# Minibinder design against a Pleosporales cupin domain

The target is a Cupin 2 conserved barrel domain-containing protein from Pleosporales.

Target sequence: MIYPSPANDYRTATVVVAPGSKWHVGAHWHEAYDEVMRIAKGRAKIRLGNTFRVIGPEDGEIFIPKFVVHDIMRADVDAKVGEGDDEELWIEERGEPVDGSKEVFFRNVFSVMADREKFGWKMPLQLLLTLIYTDGYLVILPGPARFWFTYGLYAMMRPLLFWLGLKPFYDEYTPERLRGIASELAARKSKEQ

Starting binder: MKLEEKFSFKSDDVELDMYAVFREDDGYSTITLEVDEKEKKDGKNSADRLYYEFIMQIVFAQL

This is the structural model for those sequences.
Amino acid sequence: MIYPSPANDYRTATVVVAPGSKWHVGAHWHEAYDEVMRIAKGRAKIRLGNTFRVIGPEDGEIFIPKFVVHDIMRADVDAKVGEGDDEELWIEERGEPVDGSKEVFFRNVFSVMADREKFGWKMPLQLLLTLIYTDGYLVILPGPARFWFTYGLYAMMRPLLFWLGLKPFYDEYTPERLRGIASELAARKSKEQ
Amino acid sequence: MKLEEKFSFKSDDVELDMYAVFREDDGYSTITLEVDEKEKKDGKNSADRLYYEFIMQIVFAQL
């Protein structure tokens, strides 16, 4: 068994999915980062493009290239209540390159949700703006036009979100050590798509 | 240093409990997300479910 090194541990996200959970990530893709994923415990069903695979610890690291739509869930996601595996699913993943952008995203997103009374009805819109600036592309319209639909929607929504007074990232939510990368992400032009 | 955030969503159709732990040691960091989403057996699709799905699709889109 290979444990992540301290460098991998300090640069990875770990998702622990309870037995019986119907949780899934949701179909999406990235354009600036590849992803490397590993199942530490349990069994998952992963979508890669248009294919689905059941994976477990025996599969080692799974590479998810840029532009590949992906999704992940428990292999027993379709089991009836009480009929699935009792084992937790442990998913470990990192982006390539590792630059702290994933942590900038999660710190802002969880802080916005904890402060949701401050944002009111704008809270989901704030989350979307943060995602737009962290290389997350949702599959909103499935099918062959999915890339252009999301690109168009992001391009239209971005100026509207700024008109509402929202920002991609907040200094009060972003540790000092990450403010450099947050500034780079905020200054980075989204791809013209 | 360790920072923790909890998020719960409850509606007629779904319950989510989520717990996020951010760890930082010697200039490195990791994120651990514990998720438990349960469908309620007698729930129906609703506006609350659509709102929930939109939020969660965003939250997890860096995975």

All structures and outcomes here are computed predictions of the interface, untested by experiment.

## The second strand and the C-terminal end

The first step, F22R with E39A, is predicted to weaken binding. In the binder's second strand, F22 lies against target F106 and R107, while arginine finds no stable partner. E39, in the third strand, only grazes target K22, and alanine loses even that. The likely cost is the ring, since arginine trades aromatic packing for a positive charge near target R107.

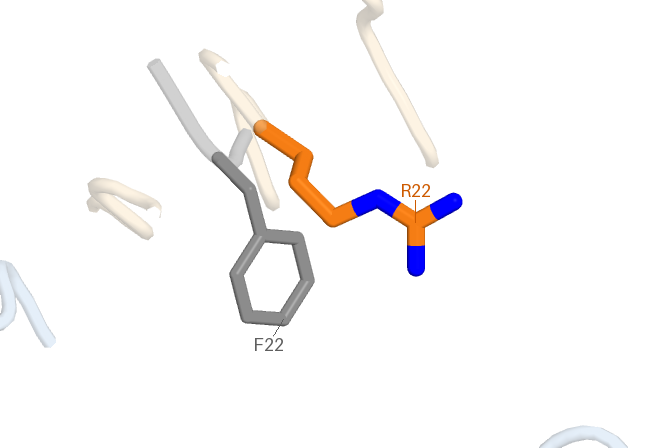
F22R, with the old binder overlaid on the new pose and no target residue near enough to draw; close-ups show old side chains in gray, new ones in orange and target residues in blue. Each close-up shows one of several predicted models, with close polar atoms joined by dashes; a bond that most other predictions lack is treated as absent in the text.

F22D with V59L also scores below the starting design. Aspartate holds no lasting contact despite a charge that could suit target R107, while L59 in the binder's helix keeps valine's contacts with target V109, F110 and M113. With either charge at position 22, binder E5 and A20 also leave target F110, suggesting that the ring helps seat the sheet.

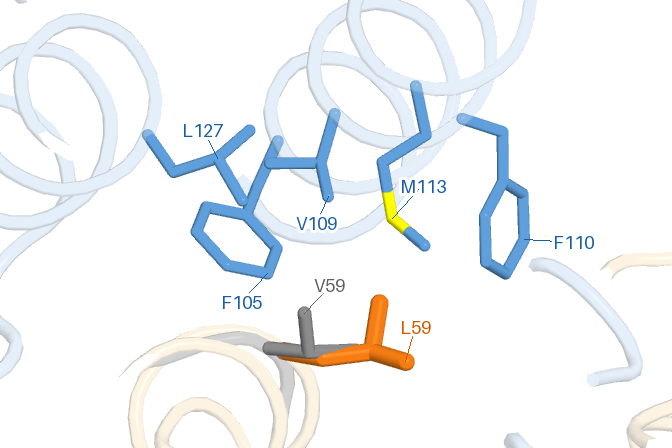
V59L with target F105, V109, F110, M113 and L127.

Q57V and L63V together are predicted to be tolerated, with no clear gain, so the starting design remains the current lead. In the helix, V57 still touches target L138 but cannot make glutamine's hydrogen bond to the backbone of target V139. At the C-terminus, the shorter V63 keeps target V15, V25 and H70 but loses W23, H28, E93 and F106. New packing elsewhere, including binder M56 on target W23, may compensate.

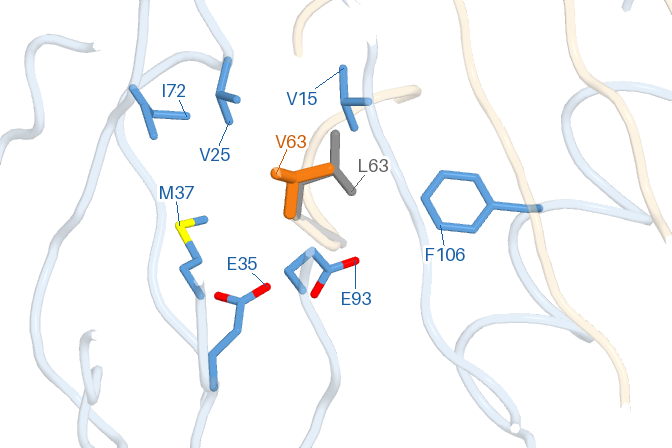
L63V with target V15, V25, E35, M37, I72, E93 and F106.

The calculation disfavors the next step, E24A with F54I. Alanine removes the salt bridge from the second strand to target R177, and isoleucine in the helix no longer reaches target P124 as the phenylalanine does. Either loss could be responsible.

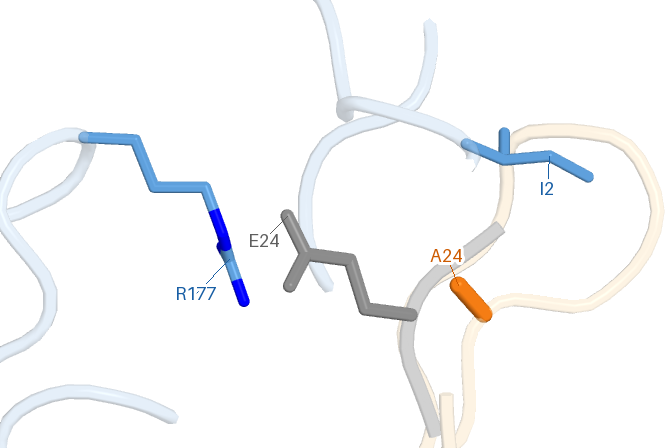
E24A with target I2 and R177.

Replacing F7 and A61 with tryptophan (F7W, A61W) is predicted to diminish binding. W7, in the first strand, rests on target M113 as before. In the tail, W61 keeps alanine's contacts with target H28 and L131 and adds V25, G26 and L138. However, binder E37 loses its backbone hydrogen bonds to target S21 and K22, so the added bulk may be accommodated at the expense of strand pairing.

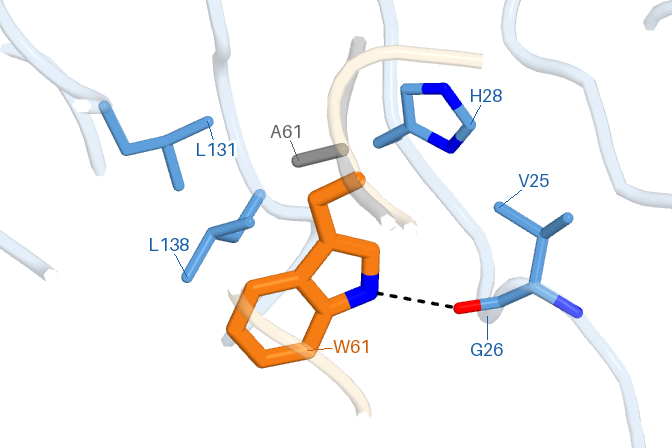
A61W with target V25, G26, H28, L131 and L138.

## The third strand and the end of the helix

T30V with F60I scores below the current lead. T30, in the third strand, only brushes target Y10 and T12, and valine makes no steady contact. At the end of the helix, I60 packs against target W23 and V25 just as phenylalanine does. These local changes explain little, although neighboring binder I31 loses its backbone pairing with target T12.

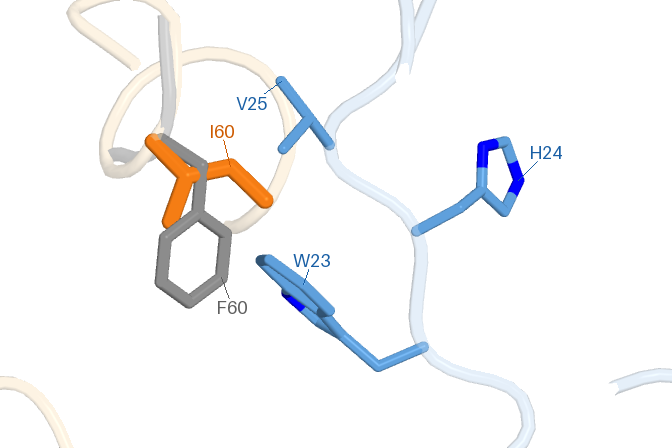
F60I with target W23, H24 and V25.

S29G with F60L is likewise predicted to weaken binding. Serine in the third strand pairs with the backbone of target Y10 and hydrogen-bonds to target E103; glycine, flexible and without a hydroxyl, does neither. L60 retains target W23 and V25. Both aliphatic replacements of F60 accompany a decline, but neither is tested alone.

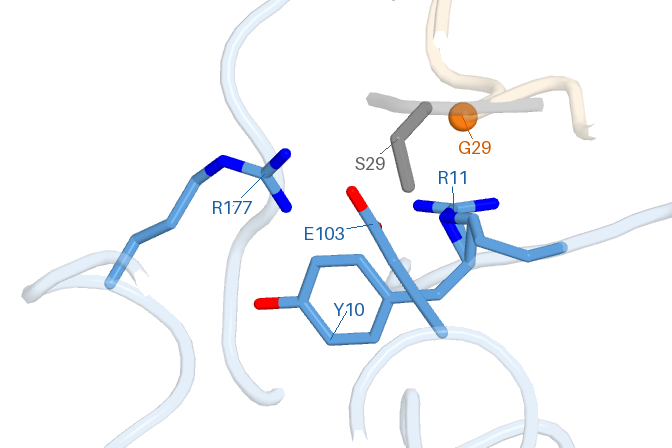
S29G with target Y10, R11, E103 and R177.

The pair L33Q and E39Y, both in the third strand, is disfavored by the calculation. Q33 preserves the backbone bonds to target T14 and V16 and still meets F106 and F110, but loses V15. Y39 gains packing on target K22, while the salt bridge from binder E24 to target R177 disappears. A polar amide probably fits poorly in the hydrophobic site that leucine fills.

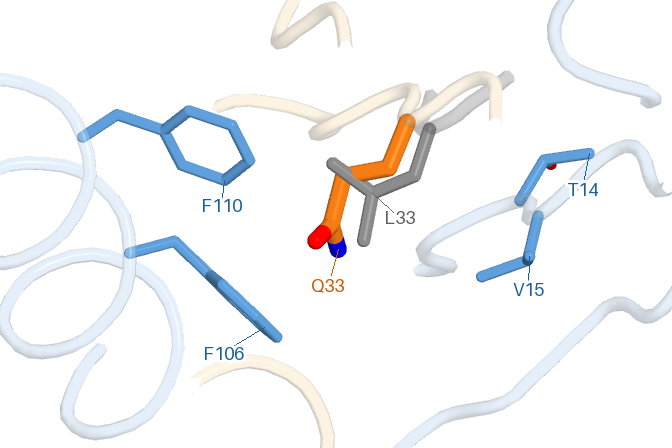
L33Q with target T14, V15, F106 and F110.

## The helix face and the strand beside it

I58L with V59A, both in the helix, is predicted to strengthen binding and becomes the current lead. L58 keeps target L127 and L128 and exchanges L131 for P124. A59 retains only M113 from valine's patch of target V109, F110 and M113. Elsewhere, binder F7 gains target R116 and binder M18 gains M113. The smaller side chain may let the binder settle more comfortably, though the two replacements cannot be separated.

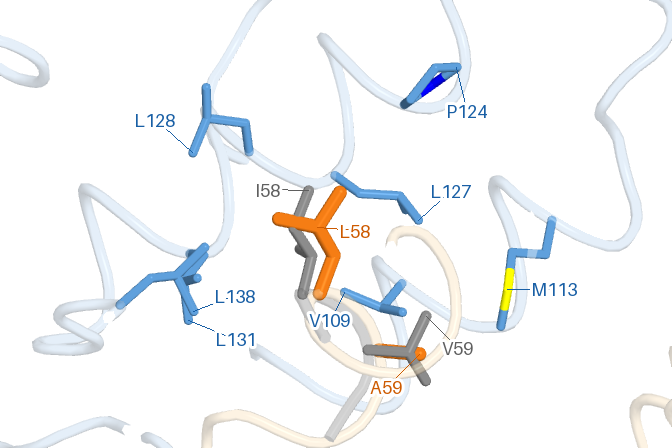
I58L and V59A with target V109, M113, P124, L127, L128, L131 and L138.

T32L with I55K is predicted to be severely damaging. L32 adds packing on target T14 from the third strand. In the helix, I55 covers target M123, P124 and L127, whereas lysine keeps only P124. Placing a charge against this nonpolar patch is the likelier cause.

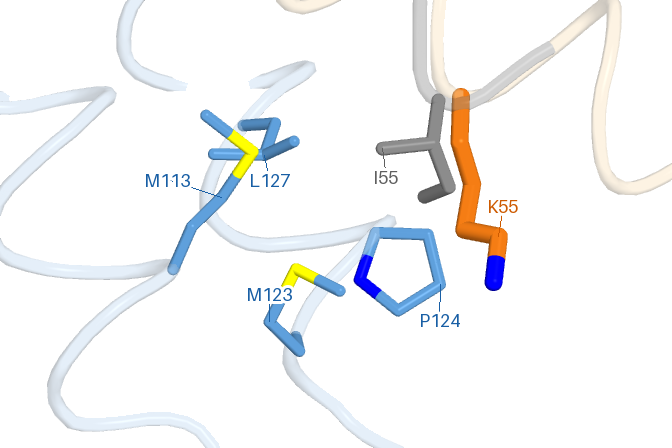
I55K with target M113, M123, P124 and L127.

V35P with A59P scores far below the current lead, and no reliable bound arrangement emerges. In the lead, third-strand V35 pairs with the backbone of target V16 and A18 and packs on V17 and W23, while helical A59 touches target M113. Proline has no backbone NH to donate, so it could disrupt the strand pairing, the helix or both.

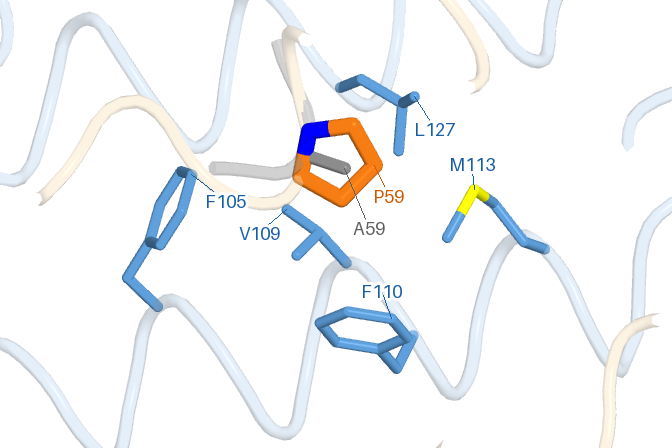
A59P with target F105, V109, F110, M113 and L127.

## The sheet and the tail

The third-strand replacements S29E and I31Q are predicted to diminish binding. E29 trades serine's hydrogen bond, here to target R177, for a salt bridge with target R107, but sits near the like charge of target E103. I31 pairs with the backbone of target T12 and T14 and packs on A13, E103 and F106; glutamine gives these up for target M1, Y3 and F110. The new polar contacts apparently do not make up for the lost pairing.

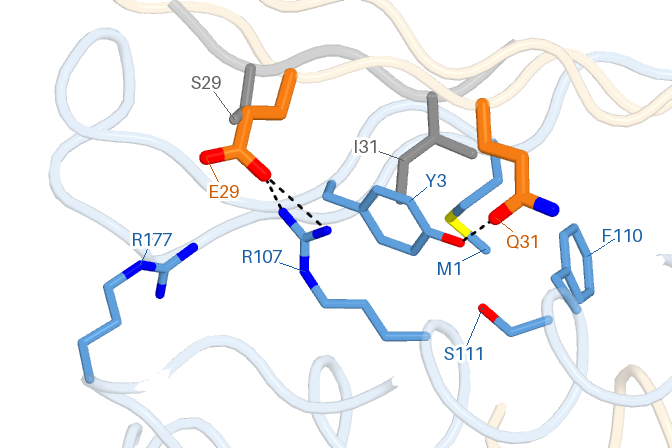
I31Q and S29E with target M1, Y3, R107, F110, S111 and R177, the old binder overlaid on the new pose.

E24R with G27A is disfavored. Reversing the charge at position 24 removes the salt bridge to target R177, and loop position 27 has no stable contact before or after. Alanine and arginine at 24 both accompany a decline, which suggests that the acid is useful.

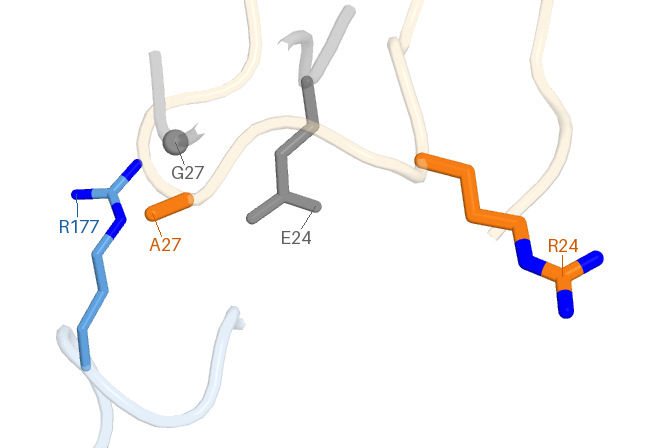
E24R and G27A with target R177, the old binder overlaid on the new pose.

E5D with L33E is predicted to weaken binding. In the first strand, D5 touches target A114 where glutamate touches F110. E33 loses both leucine's backbone pairing with target T14 and V16 and its packing on V15, F106 and F110, and the binder shifts on the target. As with glutamine earlier, polarity seems unwelcome at position 33.

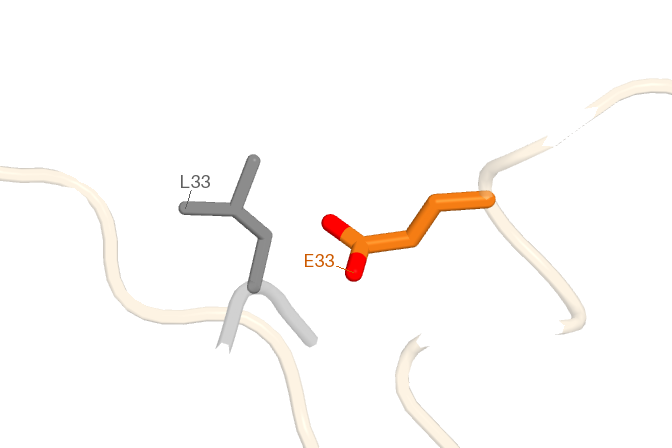
L33E, with the old binder overlaid on the new pose and no target residue near enough to draw.

V35F with Q62L scores below the current lead. F35 adds packing on target V15 but loses the backbone bond to A18, and binder E37 again loses its backbone bonds to target S21 and K22. In the tail, L62 stays against target F105 and T134 and gains H30, but leaves F106 and cannot form glutamine's hydrogen bonds to T134. The extra hydrophobic surface seems a poor exchange for these bonds.

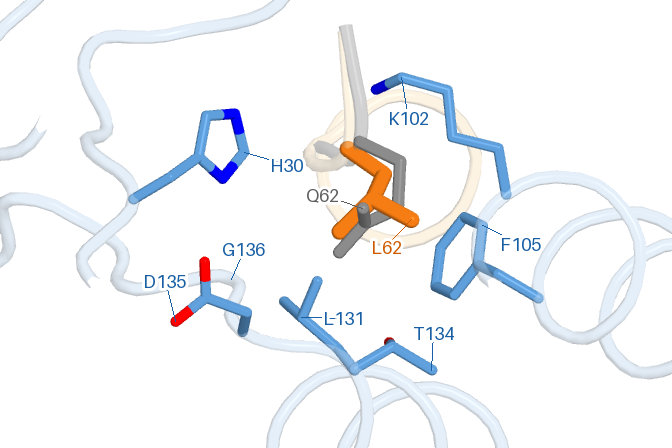
Q62L with target H30, K102, F105, L131, T134, D135 and G136.

## The rim of the interface

Y28E with E34Y, both in the third strand, is predicted to be advantageous and is carried forward. Position 28 stays peripheral, grazing target A7 instead of N8 and D9. E34 hardly reaches target V16, whereas tyrosine lies across V16 and A18, a small nonpolar surface that plausibly suits a ring. The first strand also rearranges, with binder E5 forming a salt bridge to target R107, so the source of the gain is uncertain.

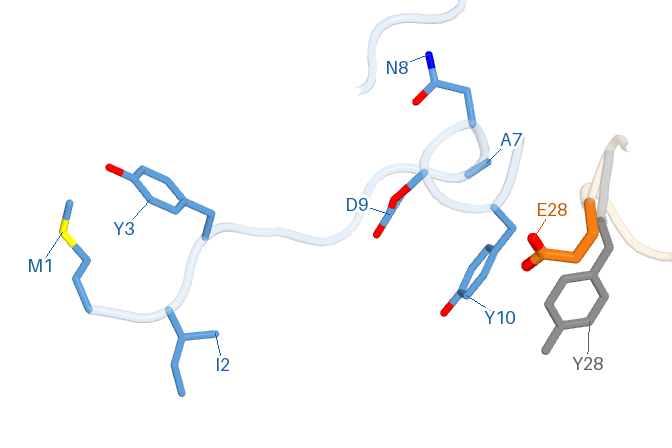
Y28E with target M1, I2, Y3, A7, N8, D9 and Y10.

E5Q with E37F is predicted to boost binding and gives a new current lead. Q5 gives up that salt bridge to pack on target F110, S111 and A114 and hydrogen-bond to S111. Late in the third strand, F37 keeps the backbone bonds to target S21 and K22, and its side chain packs on K22 where glutamate meets W23. Binder F7 moves onto target M113, R116 and M123. Neutral side chains may sit better on these surfaces, though neither replacement is isolated.

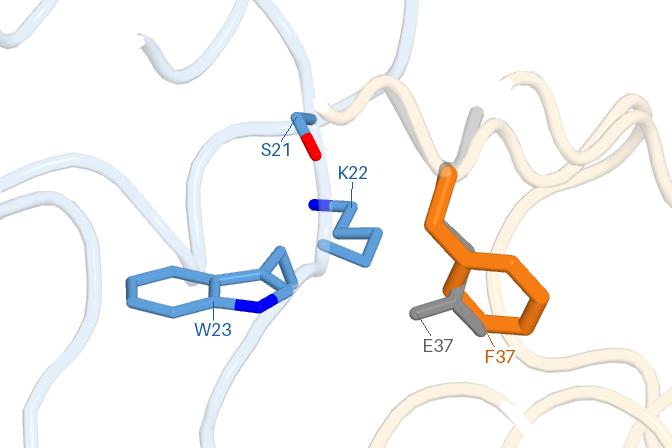
E37F with target S21, K22 and W23.

L3Q with M56I scores level with the current lead and is not kept. In the first strand, Q3 turns a glancing contact with target R107 into a hydrogen bond, and helical I56 packs on target W23 as methionine does. Small gains and losses elsewhere appear to cancel.

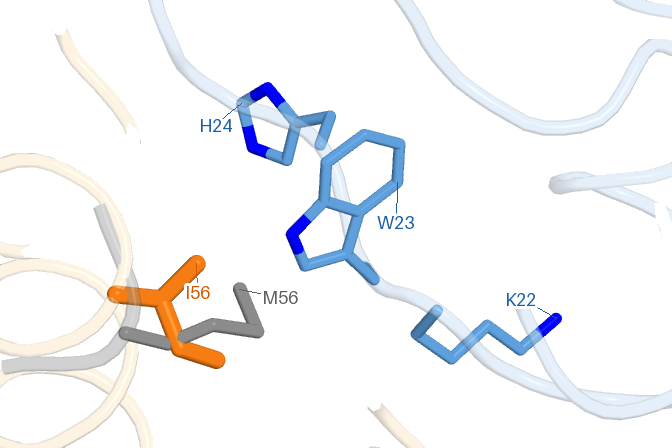
M56I with target K22, W23 and H24.

## The resulting design

The best design carries E5Q, Y28E, E34Y, E37F, I58L and V59A. It scores far above the starting binder, and its interface is predicted with confidence.

Final binder: MKLEQKFSFKSDDVELDMYAVFREDDGESTITLYVDFKEKKDGKNSADRLYYEFIMQLAFAQL

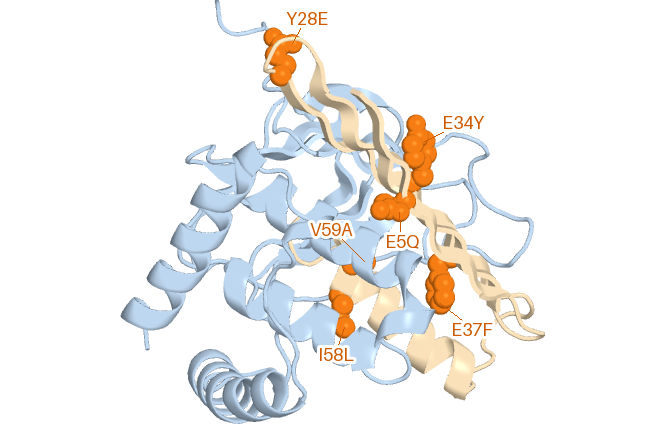
The final complex, with the target in pale blue, the binder in pale orange and side chains that differ from the start as orange spheres.

## What this target wants

Because every step pairs two replacements, preferences at single positions are inferences. The predictions favor a binder strand that pairs, through positions 31, 33, 35 and 37, with the target backbone from T14 to K22. They favor hydrophobic I31, L33 and F22 around target F106 and F110, a compact V35, and aromatic rings at 34 and 37 beside target V16 and K22.

On the binder's helix, the calculation prefers nonpolar I55 and L58 against target P124 and L127, with a small residue at 59 and phenylalanine retained at 60. Its preferred polar contacts are an acid at 24 for target R177, serine at 29 near target E103, and glutamines at 5 and 62 for target S111 and T134. Binder positions 3, 56, 57 and 63 appear to tolerate some change.

The predictions argue against charges at binder positions 22, 33 and 55, polar amides at 31 and 33, proline in the paired strand or helix, and added bulk that comes at the cost of backbone hydrogen bonds.